The target is FAD synthetase 1, chloroplastic (RIBF1), from Arabidopsis thaliana, an enzyme that converts FMN to FAD. Its sequence, which may represent a single domain, is: AEGLSPVAGGIVALGKFDALHIGHRELAIQAARIGTPYLLSFVGLAEVLGWKPRAPIVAKCDRKRVLSSWASYCGNIAPVEFEIEFASVRHLNPQQFVEKLSRELRVCGVVAGENYRFGYRASGDASELVRLCKDFGISAYIINSVMDKNQVSVNTEEEDSKSKERGQVSSTRVRHALAAGDVRYVTELLGRPHRVISRTRTQDLTSKRGRISLQTSSLLNLPPGNGVYKACSLIVGDKHPISCKVIVDTSNLYIETEEERFHNSDESQEFQLLGIEFG

The site combines a hydrophobic surface with loops rich in basic and aromatic residues. It is engaged by an 81-residue helical minibinder, whose starting sequence is: SPELRDLVQEYMELAEELRKLAKETGDELLKQAAEKISEAIDLLERAYEIDGGDWELLDLVFEAMQLLDEAKRLIEQAVKT

Structure prediction before any mutation:
Amino acid sequence: AEGLSPVAGGIVALGKFDALHIGHRELAIQAARIGTPYLLSFVGLAEVLGWKPRAPIVAKCDRKRVLSSWASYCGNIAPVEFEIEFASVRHLNPQQFVEKLSRELRVCGVVAGENYRFGYRASGDASELVRLCKDFGISAYIINSVMDKNQVSVNTEEEDSKSKERGQVSSTRVRHALAAGDVRYVTELLGRPHRVISRTRTQDLTSKRGRISLQTSSLLNLPPGNGVYKACSLIVGDKHPISCKVIVDTSNLYIETEEERFHNSDESQEFQLLGIEFG
Amino acid sequence: SPELRDLVQEYMELAEELRKLAKETGDELLKQAAEKISEAIDLLERAYEIDGGDWELLDLVFEAMQLLDEAKRLIEQAVKT
Repeated sequence: AEGLSPVAGGIVALGKFDALHIGHRELAIQAARIGTPYLLSFVGLAEVLGWKPRAPIVAKCDRKRVLSSWASYCGNIAPVEFEIEFASVRHLNPQQFVEKLSRELRVCGVVAGENYRFGYRASGDASELVRLCKDFGISAYIINSVMDKNQVSVNTEEEDSKSKERGQVSSTRVRHALAAGDVRYVTELLGRPHRVISRTRTQDLTSKRGRISLQTSSLLNLPPGNGVYKACSLIVGDKHPISCKVIVDTSNLYIETEEERFHNSDESQEFQLLGIEFG
Repeated sequence: SPELRDLVQEYMELAEELRKLAKETGDELLKQAAEKISEAIDLLERAYEIDGGDWELLDLVFEAMQLLDEAKRLIEQAVKT
């Protein structure tokens, strides 16, 4: 008997889900309209390249919280992320990849953006995905890019494809907005406030004149650029968020709060996860 | 593991040295090598900024490595003469 894959019978969104931005959310929403929604993510690219991995936009430990928040858009079923080691698929041509989706993973359908590329040498595009899926008996749905209305509103009469690409919500645009410190714009692109996670020594949570000092090396994901951020929230364990001001510089992140009781009551732990929301 | 920015900087310096030597000697092979290294740098910088998927990133890096191999062969050919 054939073993069932974790995504068998599901509708799988295909893409690079590093930011979990509103464009990624739209793929999950469309998958949920058709069946049980999954996100298919590749992991291990940096290892294939022999490079140091970039800081992620969303901390690995925070991805489930973000996906759970999409349940209200997805018929009260949060999409589930399924990870494949990229090394195991990097050699596959487009036909071989769709064969894997159909015969090994047993998916019922796929959802992809109009700019989706896949397979060896990135040789497959969205139209080839549709053709190949038809050949292998799985449904394929191509979803238009989600546009960033703040960037598109300048001149809607410009019709070249380069203008459209610059107007799309994208992970690159999220990274640039973060680097610029434009956390309000980041919130618009993500559909949520950006949350930075720090793995912090409990002893480092001790306030000194109402200021917590963290090293940027303790952060699990990408912070906004150097600057002062006045409308932030500090999340310690499962306690109520604490209003704070955050100062980001190259080596340090300083959290200033008027609350004197921001310690987790479980002081026996050497490390704690600290959440910092910007905006 | 090396960071991509450090690797790109090393290739930029090599390309500049090759352009200088090509100008001094009139050596067309060294000029062509410098051009291929510059094209490879452009691809690697795009790979750092790409919003596409893992196959797209790997393809850009693959293409850059092919250009660097071609540059290496051109330099070796120039040294033989």

All structures and binding outcomes described here are computed predictions rather than measurements.

In the starting complex, the binder's third helix places Trp55 among target residues Phe42, Phe86, Val89, Arg90, Phe97, Phe118 and Gly119, with Leu57, Leu58 and Val61 of the same helix covering the adjacent surface. Binder Asp54 and Asp59 form salt bridges with target Lys16 and Arg121, respectively. The end of the second helix and the following loop meet the target around Thr172, while the binder's N-terminus rests against target Trp51. Each mutant is made from, and compared with, the best design so far, termed the parent. All mutations are in the binder.

The first mutant is Glu45→Thr + Leu58→Phe + Phe62→Tyr. Glu45, in the second helix, has no persistent contact with the target; in the third helix, Leu58 lies against target Phe86 and Arg90, and Phe62 against target Arg121. The mutant is predicted to bind slightly worse. Phe58 additionally reaches target Leu45, Val48 and Leu49, but Tyr62 only grazes target Tyr120, and binder Trp55 loses its hydrogen bond to the backbone of target Arg90. The larger side chains may shift the helix, although no single mutation can be blamed.

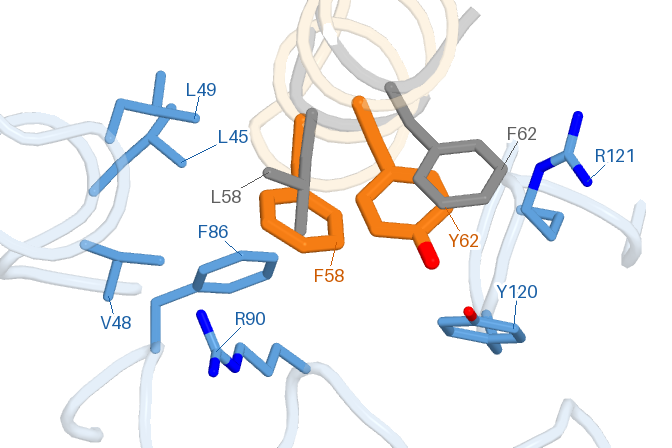
Leu58→Phe and Phe62→Tyr near target Leu45, Val48, Leu49, Phe86, Arg90, Tyr120 and Arg121, with old side chains in gray, new ones in orange and target residues in blue. The close-ups each come from a single predicted structure, whose polar contacts are dashed; some don't hold up in repeat predictions, and the text doesn't count them.

Arg5→Leu + Glu45→Thr replaces charged residues in the first and second helices, neither in steady contact with the target. By the score, the result is slightly inferior. The new side chains also stay clear of the target. Elsewhere, binder Leu57 gains contact with target Leu49, and binder Glu49 loses its hydrogen bond to target His176; these indirect changes offer no clear explanation.

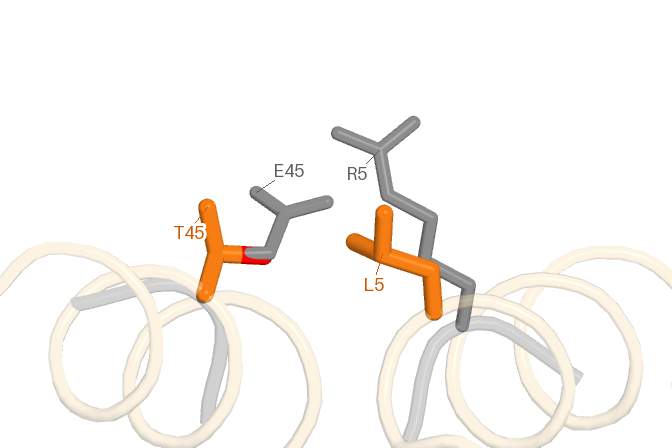
Arg5→Leu and Glu45→Thr, with no target residue near enough to be drawn.

Glu45→Trp puts a large aromatic group at the same non-contacting position of the second helix. The modelled interface deteriorates slightly. Trp45 finds no partner, while binder Ser1 and Leu44 lose contact with target Trp51, suggesting that the ring disturbs neighbouring packing without adding any of its own.

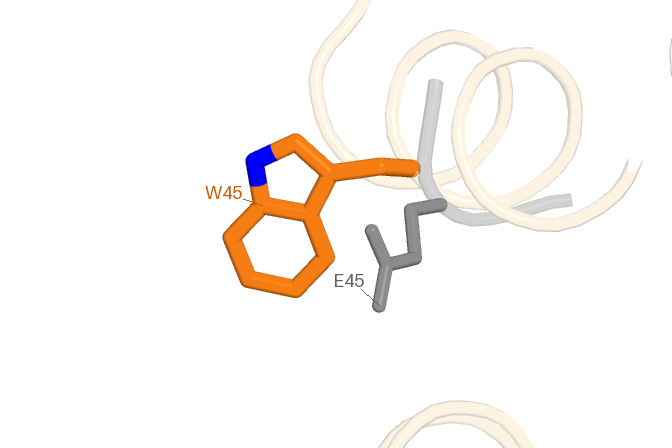
Glu45→Trp, with no target residue within drawing range.

In Glu45→Thr + Phe62→Met, the only interface residue replaced is the phenylalanine lying against target Arg121. This mutant is predicted to bind slightly better and becomes the parent. Neither new residue makes a steady contact, so the contacts do not explain the gain. Flexible methionine may suit the edge of the site better than a rigid ring, but its effect is not separated from that of Thr45.

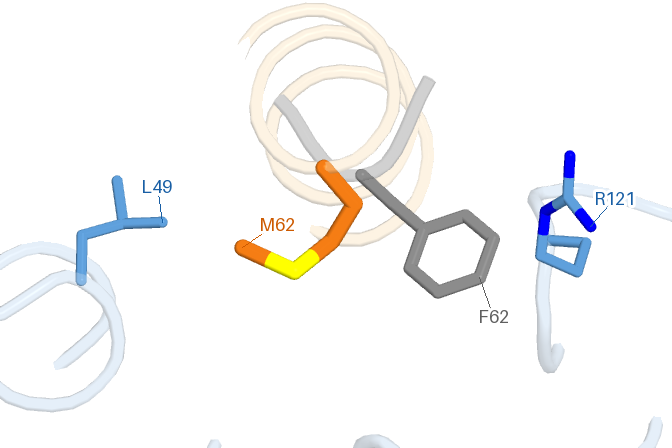
Phe62→Met beside target Leu49 and Arg121.

Asp59→Glu + Met62→Phe lengthens the acid paired with target Arg121 and restores the ring in place of the non-contacting methionine. The modelled interface deteriorates. Glu59 keeps the salt bridge and Phe62 again meets Arg121, but binder Glu56 loses contact with target Ala122. Larger side chains converging on one arginine may crowd this target loop.

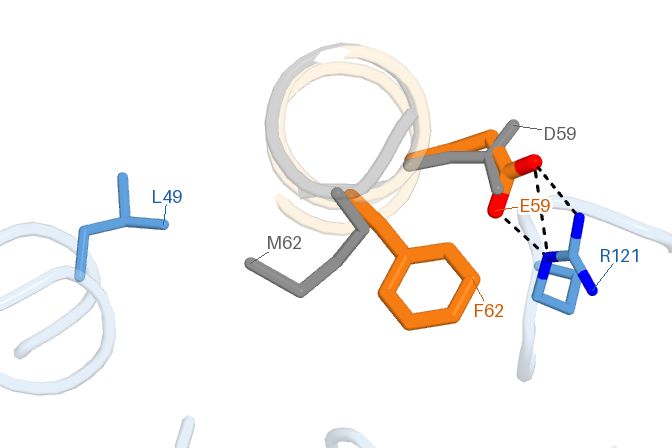
Asp59→Glu and Met62→Phe with target Leu49 and Arg121.

Leu58→Phe + Met62→Glu enlarges the residue facing target Phe86 and Arg90 and introduces an acid where methionine has no steady partner. It is slightly inferior to the parent by the score. Phe58 adds contacts with target Val48, Leu49 and Tyr120, and Glu62 forms a hydrogen bond with that tyrosine, while binder Glu3 no longer lies against target Lys52. A wider reach therefore need not mean a better predicted fit.

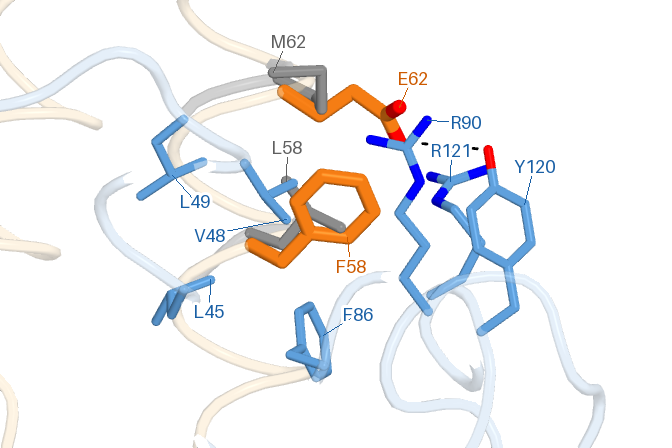
Leu58→Phe and Met62→Glu among target Leu45, Val48, Leu49, Phe86, Arg90, Tyr120 and Arg121.

Met62→Phe + Gln66→Glu alters two third-helix residues that lack persistent target contacts. Predicted binding is slightly worse. Phe62 merely brushes target Arg90, Glu66 remains unengaged, and the hydrogen bond from binder Glu49 to target His176 disappears. The added acid seems too remote to benefit from the target's basic residues.

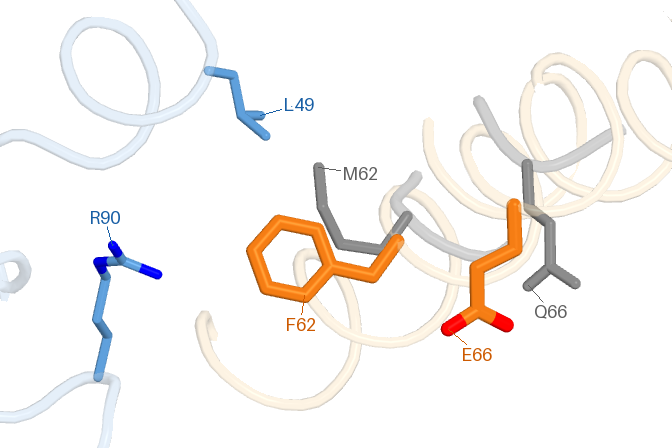
Met62→Phe and Gln66→Glu with target Leu49 and Arg90.

Leu58→Phe + Met62→Phe places rings one helical turn apart, replacing the leucine against target Phe86 and Arg90 and the unengaged methionine. The mutant is predicted to bind worse. Phe58 spreads onto target Leu45, Val48 and Leu49, Phe62 makes no steady contact, and binder Glu3 and Glu49 lose interactions with target Lys52 and His176, respectively. The decline exceeds that of Leu58→Phe + Met62→Glu, implying that, alongside Phe58, phenylalanine suits position 62 less well than glutamate.

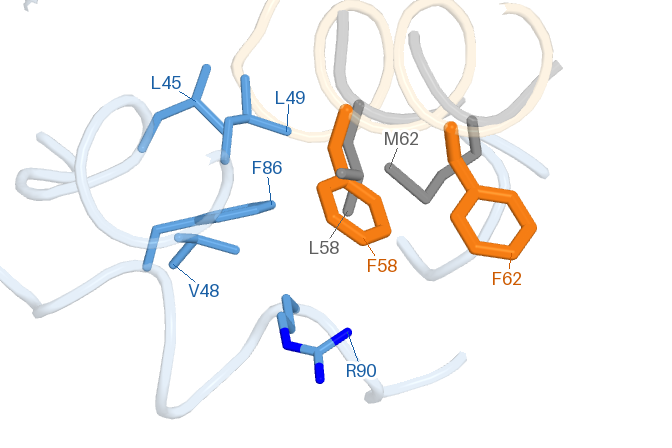
Leu58→Phe and Met62→Phe near target Leu45, Val48, Leu49, Phe86 and Arg90.

Gly53→Ser + Met62→Phe combines the same replacement of methionine with a change in the loop before the third helix, where glycine only grazes target Lys16. The modelled interface is about as good as before, and the parent is retained. Ser53 forms a hydrogen bond to the backbone of target Arg117, Phe62 meets target Arg121, and binder Asp54 loses contact with target Phe42. The new bond may offset a cost of the ring.

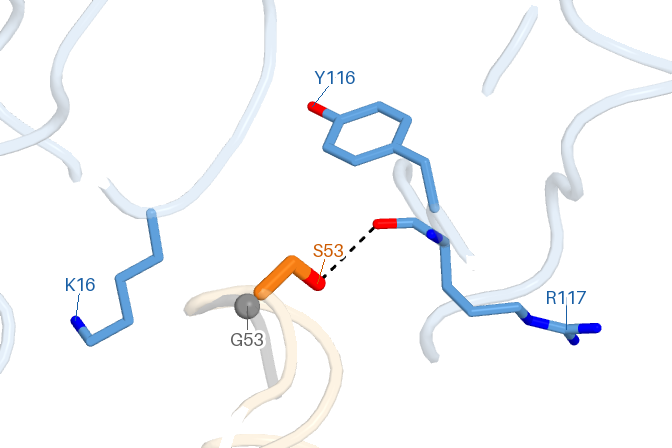
Gly53→Ser beside target Lys16, Tyr116 and Arg117.

Met12→Lys + Leu57→Ile changes a first-helix residue with no steady target contact and a third-helix leucine resting on target Leu45. The modelled interface improves, and this mutant becomes the parent. Ile57 retains that contact and also reaches target Lys16, whereas Lys12 stays outside the interface. The β-branched side chain may fit this space more closely, though the lysine could contribute indirectly. The gain comes despite loss of the hydrogen bond between binder Glu49 and target His176, so that loss alone is unlikely to explain the earlier declines.

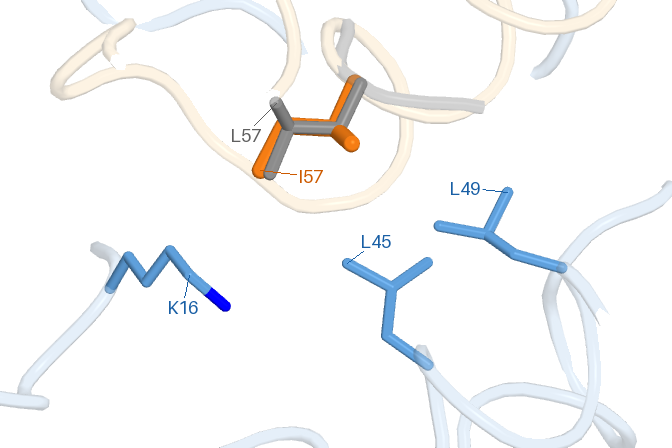
Leu57→Ile with target Lys16, Leu45 and Leu49.

Lys12→Met + Met62→Phe restores two starting residues, replacing the non-contacting lysine and a methionine that now lightly touches target Tyr120. The score marks it as inferior. Phe62 returns to target Arg121, while binder Trp55 loses a hydrogen bond to the backbone of target Val89. The ring may disturb the seating of the helix, but an effect of position 12 cannot be excluded.

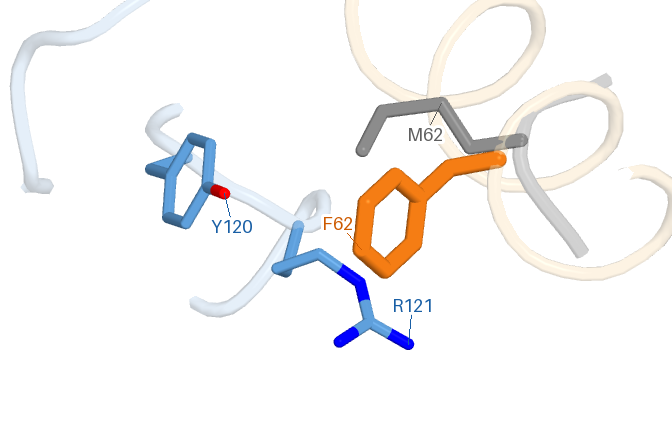
Met62→Phe near target Tyr120 and Arg121.

Gly52→Asn + Gly53→Thr gives side chains to adjacent loop glycines, each in marginal contact with target Lys16. Predicted binding is essentially unchanged, and the parent stands. Asn52 forms hydrogen bonds with the target backbone at Lys16 and Asn115; Thr53 lies against target Tyr116 and Arg117 and bonds to the latter's backbone. The binder's N-terminus also gains contacts. However, binder Asp51 loses interactions with target Ser170 and Ser171, and binder Asp54 leaves target Phe42, so gains and losses plausibly cancel.

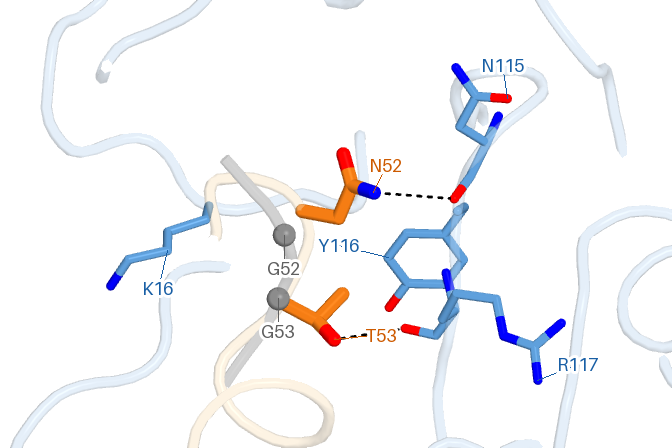
Gly52→Asn and Gly53→Thr with target Lys16, Asn115, Tyr116 and Arg117.

Leu44→Ile + Trp55→Tyr changes the second-helix leucine against target Trp51 and the tryptophan in the pocket lined by target Phe42, Phe86, Phe97 and Phe118. This mutant is predicted to bind worse. Ile44 scarcely reaches Trp51, and Tyr55 keeps most pocket contacts and adds target Tyr120 but loses Phe97. The smaller, more polar ring probably fills the pocket less well, although looser packing at position 44 may share responsibility.

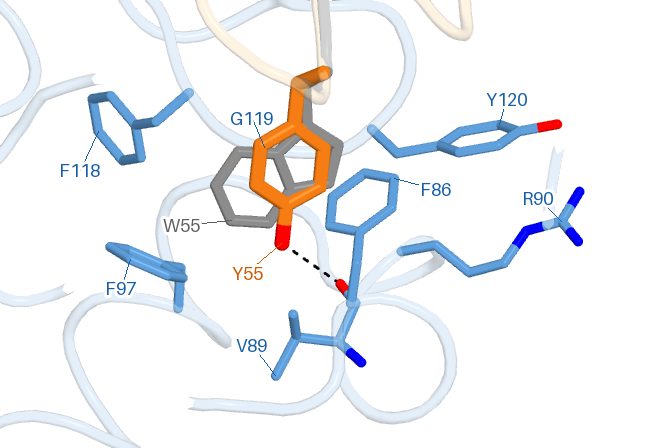
Trp55→Tyr among target Phe86, Val89, Arg90, Phe97, Phe118, Gly119 and Tyr120.

Lys12→Met + Ile57→Leu + Met62→Glu replaces the non-contacting lysine, the isoleucine against target Lys16 and Leu45, and the methionine grazing target Tyr120. The modelled interface deteriorates. Leu57 exchanges Lys16 for target Leu49, and Glu62 forms a salt bridge with target Arg90. That charge pair apparently does not compensate for undoing the earlier mutations at positions 12 and 57.

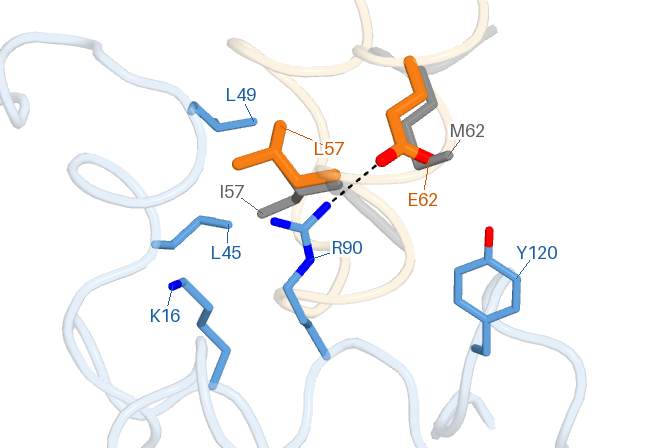
Ile57→Leu and Met62→Glu with target Lys16, Leu45, Leu49, Arg90 and Tyr120.

Glu3→Ser + Gly53→Thr removes an N-terminal acid paired with target Lys52 and replaces the loop glycine brushing target Lys16. Superior by the score, it becomes the parent. Ser3 makes only a glancing contact with Lys52, while Thr53 rests on target Tyr116 and forms a hydrogen bond to the backbone of target Arg117. With Gly52 retained, the losses at binder Asp51 and Asp54 do not recur. The glycine may let the loop accommodate threonine, although Ser3 could also contribute.

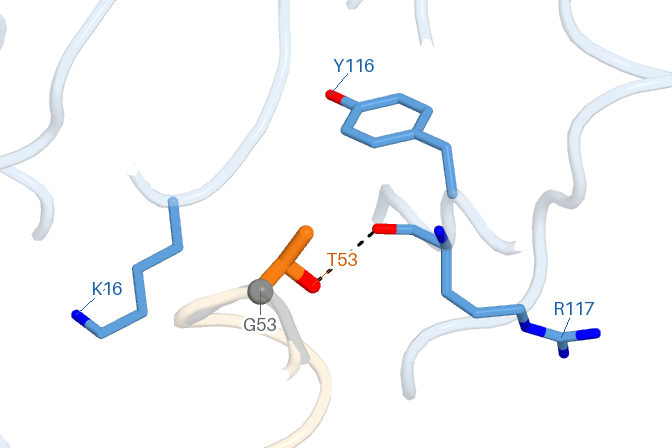
Gly53→Thr beside target Lys16, Tyr116 and Arg117.

This mutant is the best design overall, carrying Glu3→Ser + Met12→Lys + Glu45→Thr + Gly53→Thr + Leu57→Ile + Phe62→Met. It is predicted to bind far better than the starting design, with moderate confidence in the modelled interface. Its sequence is: SPSLRDLVQEYKELAEELRKLAKETGDELLKQAAEKISEAIDLLTRAYEIDGTDWEILDLVMEAMQLLDEAKRLIEQAVKT

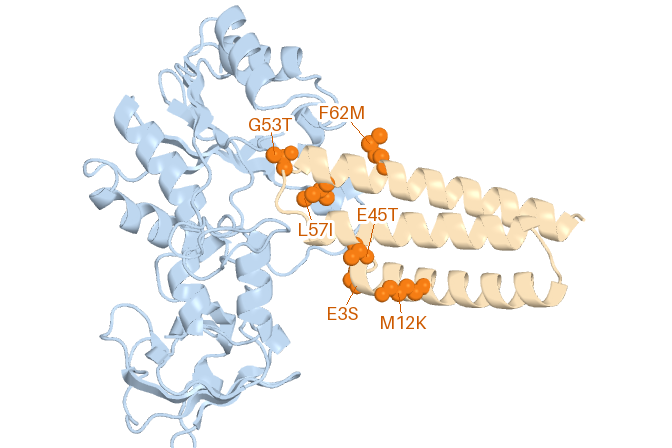
The whole final complex, with the target in pale blue, the binder in pale orange and side chains that differ from the start as orange spheres.

The predictions favour a binder whose third helix carries the interface, with Trp55 in the target's phenylalanine-lined pocket and aliphatic side chains nearby: Ile57 against target Lys16 and Leu45, Leu58 against target Val48, Phe86 and Arg90, and a flexible Met62 beside target Tyr120. In the preceding loop they favour glycine at 52 and a small hydroxyl-bearing residue at 53, threonine in the best design, that reaches the backbone of target Arg117. Most of these preferences are inferred from combined mutations, and the contributions of binder Ser3, Lys12 and Thr45 remain unresolved. Other interface residues are retained but untested: binder Asp54 and Asp59 pair with target Lys16 and Arg121, binder Asp51 bonds to target Ser171, and binder Leu4 and Val61 join Leu44 around target Trp51. The predictions disfavour combinations that put aromatic rings at binder position 58, lengthen the acid at 59, or replace Trp55 and Leu44 with tyrosine and isoleucine. No mutant introducing a ring at 45 or 62 improves on its parent, and new contacts that displace existing ones often bring no predicted benefit.